Interviewer: The target is a YopX protein domain-containing protein from Bacteroidota: MKNRYFKKFWNETTGDEVTDSWGNSTYYYETDKNLNVLKQVQIFENKKILKYDEHNFEDQYGFLTDQPLEIEDFDDSEISVIDFYEIWK

The starting nanobody, numbered sequentially, is: EVQLVESGGGLVQPGGSLRLSCAASGFTISNSYMGWFRQAPGQEREFVAWINVKRGTTYYSDSAKGRFTISRDNAKNTVYLQMNSLKPEDTGVYFCAKLSGYYIGPEGVASWGQGTQVTVSS

Backbone model:
Amino acid sequence: MKNRYFKKFWNETTGDEVTDSWGNSTYYYETDKNLNVLKQVQIFENKKILKYDEHNFEDQYGFLTDQPLEIEDFDDSEISVIDFYEIWK
Amino acid sequence: EVQLVESGGGLVQPGGSLRLSCAASGFTISNSYMGWFRQAPGQEREFVAWINVKRGTTYYSDSAKGRFTISRDNAKNTVYLQMNSLKPEDTGVYFCAKLSGYYIGPEGVASWGQGTQVTVSS
Repeated sequence: MKNRYFKKFWNETTGDEVTDSWGNSTYYYETDKNLNVLKQVQIFENKKILKYDEHNFEDQYGFLTDQPLEIEDFDDSEISVIDFYEIWK
Repeated sequence: EVQLVESGGGLVQPGGSLRLSCAASGFTISNSYMGWFRQAPGQEREFVAWINVKRGTTYYSDSAKGRFTISRDNAKNTVYLQMNSLKPEDTGVYFCAKLSGYYIGPEGVASWGQGTQVTVSS
């Protein structure tokens, strides 16, 4: 079974009074073959980092994406496992 | 497709209470994250509360903590916001949202209803 990896920049802030001040952010995902999210990293312009997985799947700032990624949003956003784990480490 | 219909707004005096409802259709809320936002005139929408519907876990903005309670009823496919100890600064249009990950993304799963007006004034 081969996992897939994605990187997506979001040019909108969150709408939350705390995390709005952190700026725009970039998401990194590890998914299974069906695009269910296994690991998620969000890196903000101010260098804050939010990390989620099955054991740490939510906090006051957000949560591990709970629906499969929509392939039409991510079809040209795929990255290598090496690129993902450079971020996850 | 995905529709969210808010109700329960109105005019209330400071210190009063209101209960907002968000009836969802086009999807089942039971495995979703759902939230409430509000917008005062001339302001951007601001976060109020969100719920992990599956687990029942809730999170609140600083301004909502201790006064507001988000809840759900899976059988009615509905999310609620109980608002107590209302203040004039709570005045605004309240919107229900289906959340996608941390971010309300461009896929439109973050359908906004038309909103329900809450007015708190003496």

Designer: All structures and binding effects here are computed, not measured.

Interviewer: Binder Ser32 grazes target Asp66, Trp50 lies against target Gly62 and Phe63, and Arg55 against target Phe57. Would S32M, W50S and R55Y mature affinity?

Designer: No, predicted affinity erodes, and no reliable pose emerges. Losing tryptophan's broad surface may contribute.

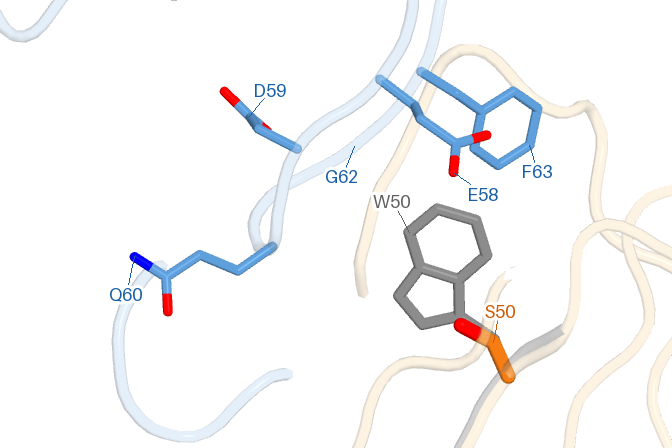
W50S overlaid on the earlier pose near target Gly62 and Phe63, with the old side chain gray, the new orange and the target blue. Only one of the repeated predictions is pictured each time, with dashes for its possible hydrogen bonds; the description keeps to bonds found in a majority of the models.

Interviewer: Binder Tyr33 hydrogen-bonds to target Glu58 and touches Phe63 and Asp66. Verdict on Y33L with S32W?

Designer: Predicted to be detrimental, with no clear docking arrangement. Leucine cannot supply that hydrogen bond, which may matter.

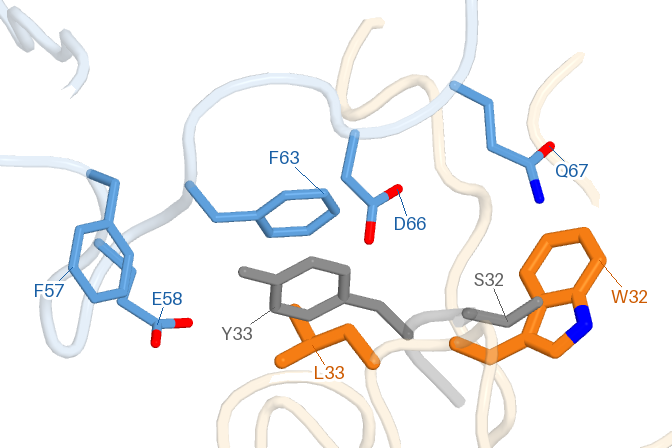
Y33L and S32W near target Glu58, Phe63 and Asp66.

Interviewer: Binder Tyr102 rests on target Tyr27, while binder Glu107 lacks a steady partner. Do Y102H and E107H make a stronger binder?

Designer: Yes, stronger as modelled, so both carry forward. His102 hydrogen-bonds to target Tyr29 and Thr65. His107 bonds to target Thr13's backbone and touches Glu12, Thr14 and Gly15. Added hydrogen bonds and less negative charge beside an acidic loop probably help.

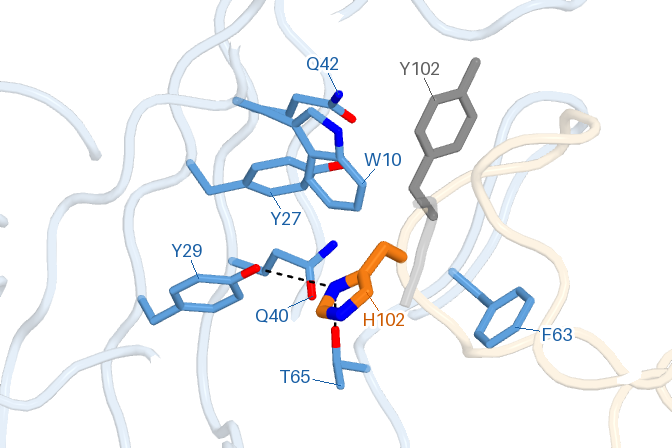
Y102H near target Trp10, Tyr27, Tyr29 and Thr65.

Interviewer: Binder Arg55 touches target Phe57, and Gly101's backbone bonds to target Thr65. Do R55Y and G101Y weaken or strengthen binding?

Designer: They strengthen predicted binding and both stay. Tyr55 still meets target Phe57, perhaps gaining from aromatic packing, while Tyr101 only brushes target Phe63. The contacts don't clearly explain the gain.

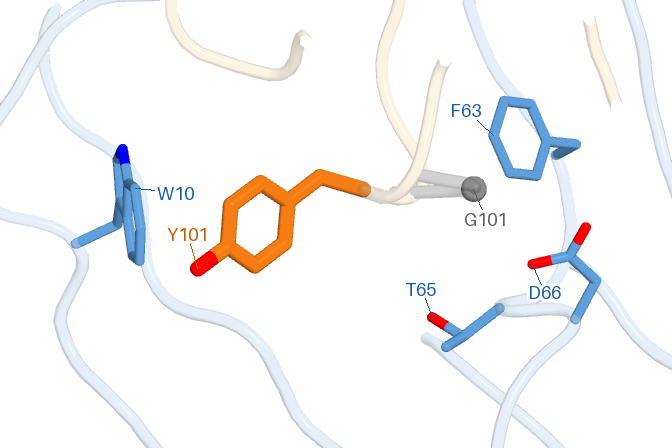
G101Y near target Phe63 and Thr65.

Interviewer: Binder Tyr33 and Trp50 contact target Glu58 and Phe63, and Tyr55 contacts target Phe57. Can you tell me whether Y33R, W50P and Y55L damage the interface?

Designer: Yes, predicted binding suffers greatly, and the pose is uncertain. Removing these rings probably strips away important packing.

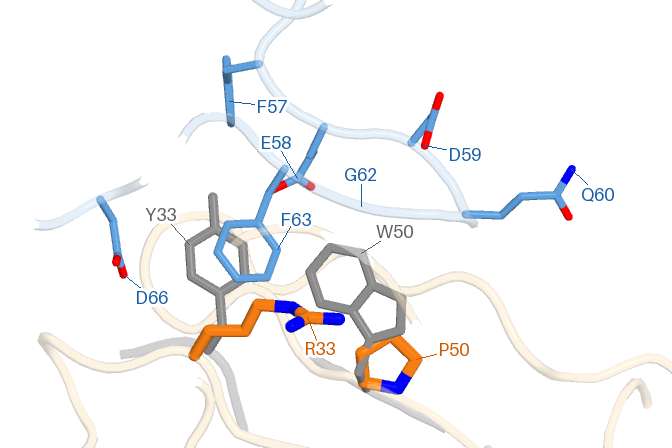
Y33R and W50P overlaid on the earlier pose near target Glu58 and Phe63.

Interviewer: Binder His102 hydrogen-bonds to target Tyr27, Tyr29 and Thr65, and His107 to the target's Glu12–Gly15 loop. Would ordering H102V with H107Y give me a better binder?

Designer: No, a far worse one is predicted, without a dependable pose. Valine lacks histidine's polar atoms, and tyrosine may fit the loop poorly.

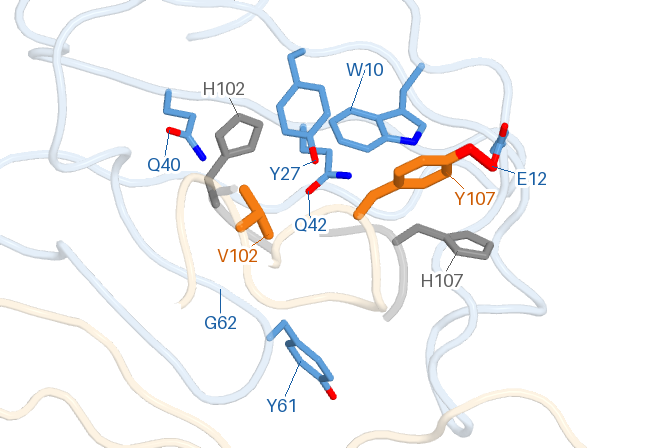
H102V and H107Y near target Trp10, Glu12 and Tyr27.

Interviewer: Would H102V and H107Y mature affinity alongside A110D, at a binder position with no steady contact?

Designer: No, computed affinity erodes sharply and placement stays uncertain. Aspartate apparently cannot compensate for the missing histidines.

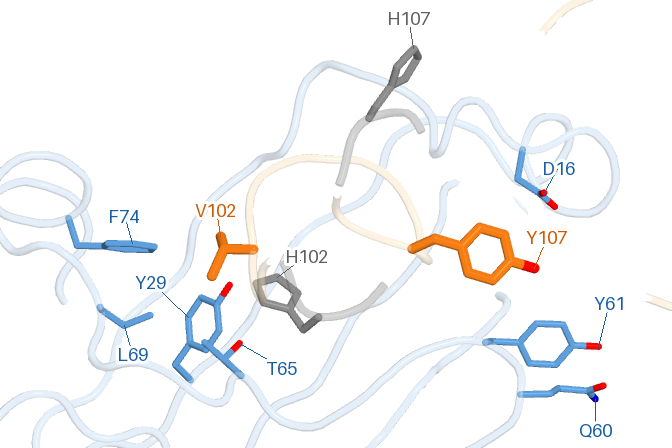
H102V and H107Y overlaid on the earlier pose, with target Asp16, Tyr29 and Thr65.

Interviewer: Binder Tyr33 and Asn52 both hydrogen-bond to target Glu58. Verdict on Y33L with N52Y?

Designer: Highly detrimental in the prediction, with no convincing pose. The target's carboxylate probably loses both donors.

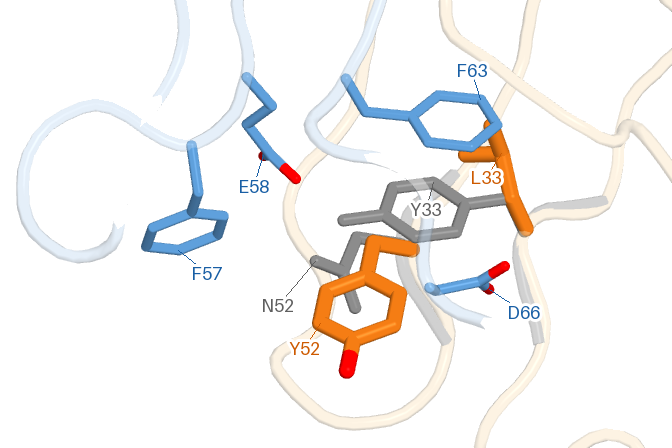
N52Y and Y33L overlaid on the earlier pose near target Phe57 and Glu58.

Interviewer: Binder Pro106 lies against target Gly15 and Asp16. Does P106N, with H102I and H107N at the hydrogen-bonding histidines, bind more strongly than the best design so far?

Designer: No, it is predicted weaker. Ile102 touches target Tyr27 and Gln42, and the asparagines bond to the target backbone at Thr13 and Thr14. The sparser hydrogen bonding may explain the decline.

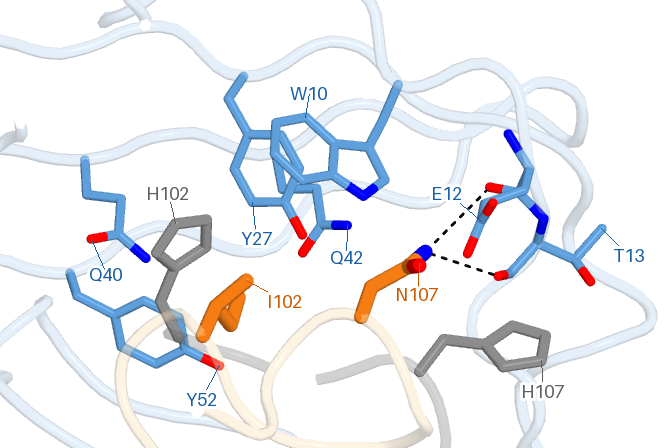
H102I and H107N near target Glu12, Thr13, Tyr27 and Gln42.

Interviewer: Binder Tyr101 brushes target Phe63, and Pro106 meets target Gly15 and Asp16. Do Y101I and P106N weaken or strengthen binding?

Designer: They greatly weaken modelled binding, leaving the pose unresolved. Proline's rigidity may help shape the binder's CDR3 loop, but neither replacement is isolated.

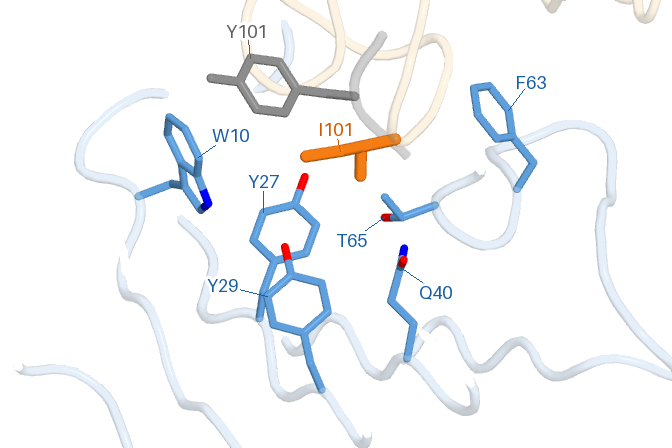
Y101I near target Tyr27, Phe63 and Thr65.

Interviewer: Binder Ile104 touches target Tyr61 and Phe63, while His102 bonds to target Tyr27, Tyr29 and Thr65. Do H102K and I104L damage the interface?

Designer: Yes, binding is expected to suffer. Lys102 merely grazes target Trp10, and Leu104 finds no lasting contact. Flexible lysine may be a poor substitute for a compact ring.

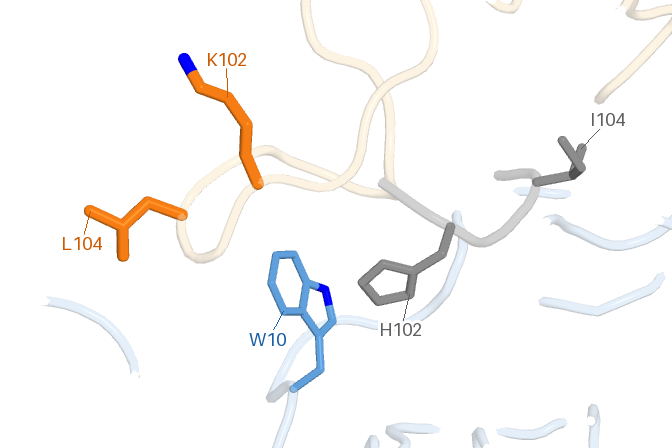
H102K and I104L near target Trp10, with the old binder overlaid on the new pose.

Interviewer: Binder Pro106 and His107 line the target's Glu12–Asp16 stretch. Would ordering P106V with H107Y get me a better binder?

Designer: No, a much worse one by prediction, with no trustworthy pose. The pair probably disturbs the close fit along the target backbone.

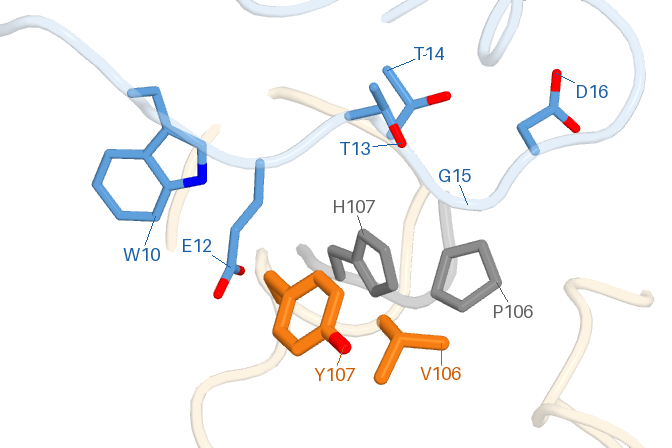
H107Y and P106V near target Glu12, Thr14, Gly15 and Asp16.

Interviewer: Binder Tyr55, His102 and Ile104 touch target Phe57, Tyr27 and Tyr61, respectively. Would Y55L, H102S and I104M count as affinity-maturing?

Designer: No, predicted affinity erodes. Leu55 still reaches target Phe57, but Ser102 hardly meets target Thr65 and Met104 has no stable partner, suggesting that CDR3 loosens.

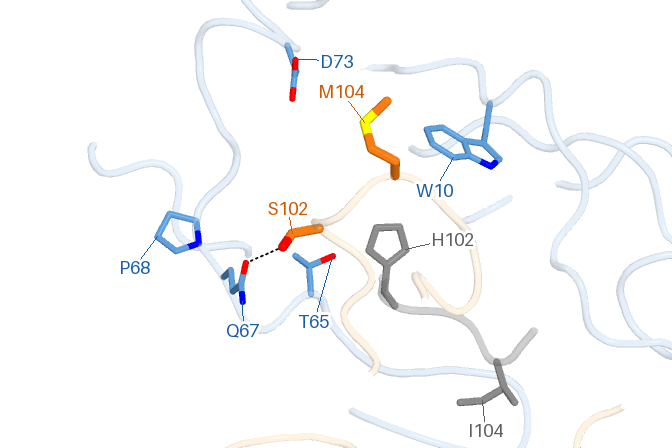
H102S and I104M near target Trp10 and Thr65, with the old binder overlaid on the new pose.

Interviewer: Binder Ser32 has no steady contact, Tyr103 bonds to target Trp10 and touches Thr14 and Tyr27, and Ile104 meets target Tyr61 and Phe63. Verdict on S32A, Y103G and I104R?

Designer: Predicted to be highly beneficial, and all three carry forward. Arg104 forms a salt bridge with target Asp16 and bonds to the target backbone at Gln60 and Tyr61. Ala32 stays unengaged, and Gly103 skims target Tyr61 to Phe63. Charge pairing plausibly helps, perhaps with glycine letting the loop adjust, though their contributions aren't separated.

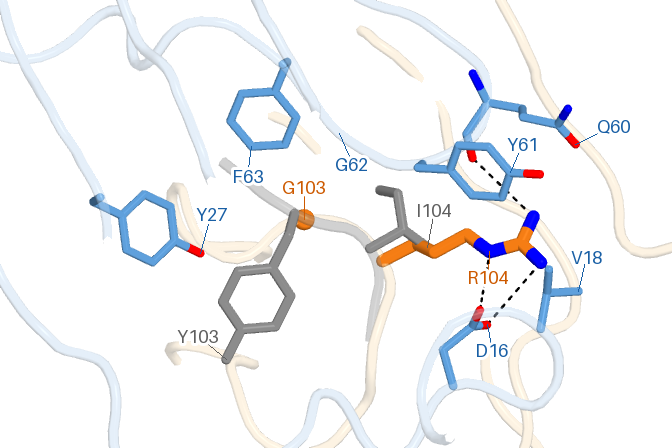
I104R and Y103G near target Asp16, Gln60 and Tyr61.

Interviewer: Binder Tyr55 rests on target Phe57, and Arg104 pairs with target Asp16. Is the Y55W, R104V variant stronger than the best design so far?

Designer: No, it is computed to be far weaker, with no settled pose. Valine cannot form the salt bridge, a likely cost.

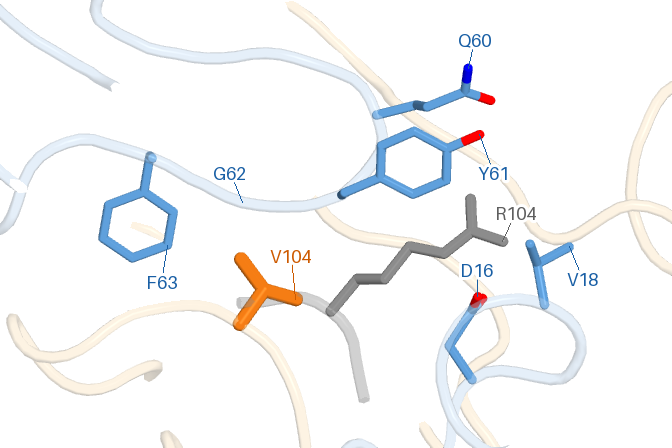
R104V near target Asp16, Gln60 and Tyr61.

Interviewer: Binder Asn52 bonds to target Glu58, His102 to target Tyr27, and Pro106 touches target Gly15 and Asp16. Do N52H, H102M and P106H weaken or strengthen binding?

Designer: They weaken predicted binding. His52 keeps the bond to target Glu58, and His106 bonds to the target backbone at Thr14 and Gly15. Met102 shifts to target Thr14 and Phe44, and its lost ring contacts may outweigh the gains.

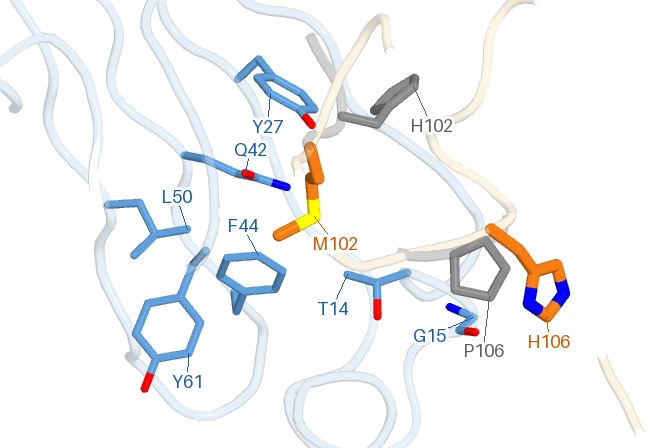
H102M and P106H near target Thr14, Gly15, Tyr27 and Phe44.

Interviewer: Binder Tyr33 and Leu99 press against target Phe63, and Tyr55 against target Phe57. Do Y33R, Y55W and L99D damage the interface?

Designer: Yes, predicted binding suffers severely, and no credible pose appears. Charged side chains probably suit that hydrophobic Phe63 ring poorly.

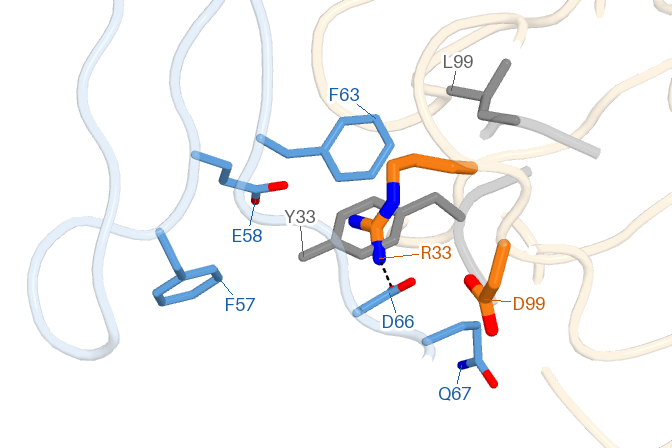
Y33R and L99D near target Glu58, Phe63 and Asp66.

Interviewer: Which design is best overall?

Designer: The one carrying S32A, R55Y, G101Y, Y102H, Y103G, I104R and E107H: EVQLVESGGGLVQPGGSLRLSCAASGFTISNAYMGWFRQAPGQEREFVAWINVKYGTTYYSDSAKGRFTISRDNAKNTVYLQMNSLKPEDTGVYFCAKLSYHGRGPHGVASWGQGTQVTVSS

It is predicted to bind far better than the start, with moderate confidence in its interface.

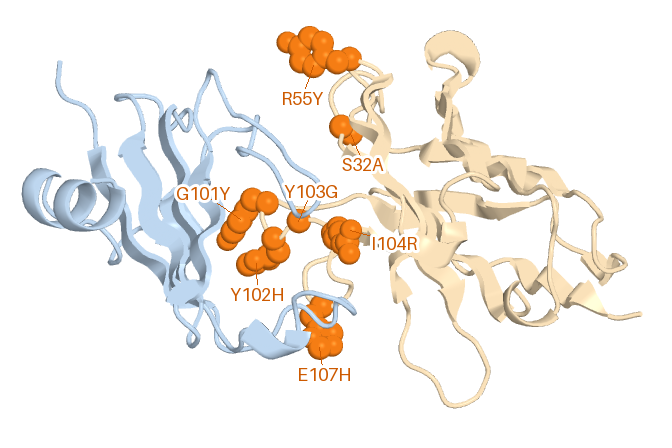
The final complex, target pale blue and binder pale orange, with changed side chains as orange spheres.

Interviewer: What does this target want from a binder?

Designer: The predictions favor hydrogen-bond donors around target Glu58, supplied by binder Tyr33, Asn52 and Tyr59. They also favor hydrophobic cover for target Phe63, from binder Tyr33, Trp50 and Leu99, and for target Phe57, from binder Tyr55.

In CDR3, they favor the rings of Tyr101 and His102 against target Tyr27, the positive charge of Arg104 beside target Asp16, and rigid Pro106 with polar His107 along the target's Glu12–Asp16 loop.

They disfavor variants that put charges against target Phe63, remove donors to target Glu58, or give up binder Trp50, His102, Arg104, Pro106 or His107. Because the replacements come in groups, each single-position preference remains an inference.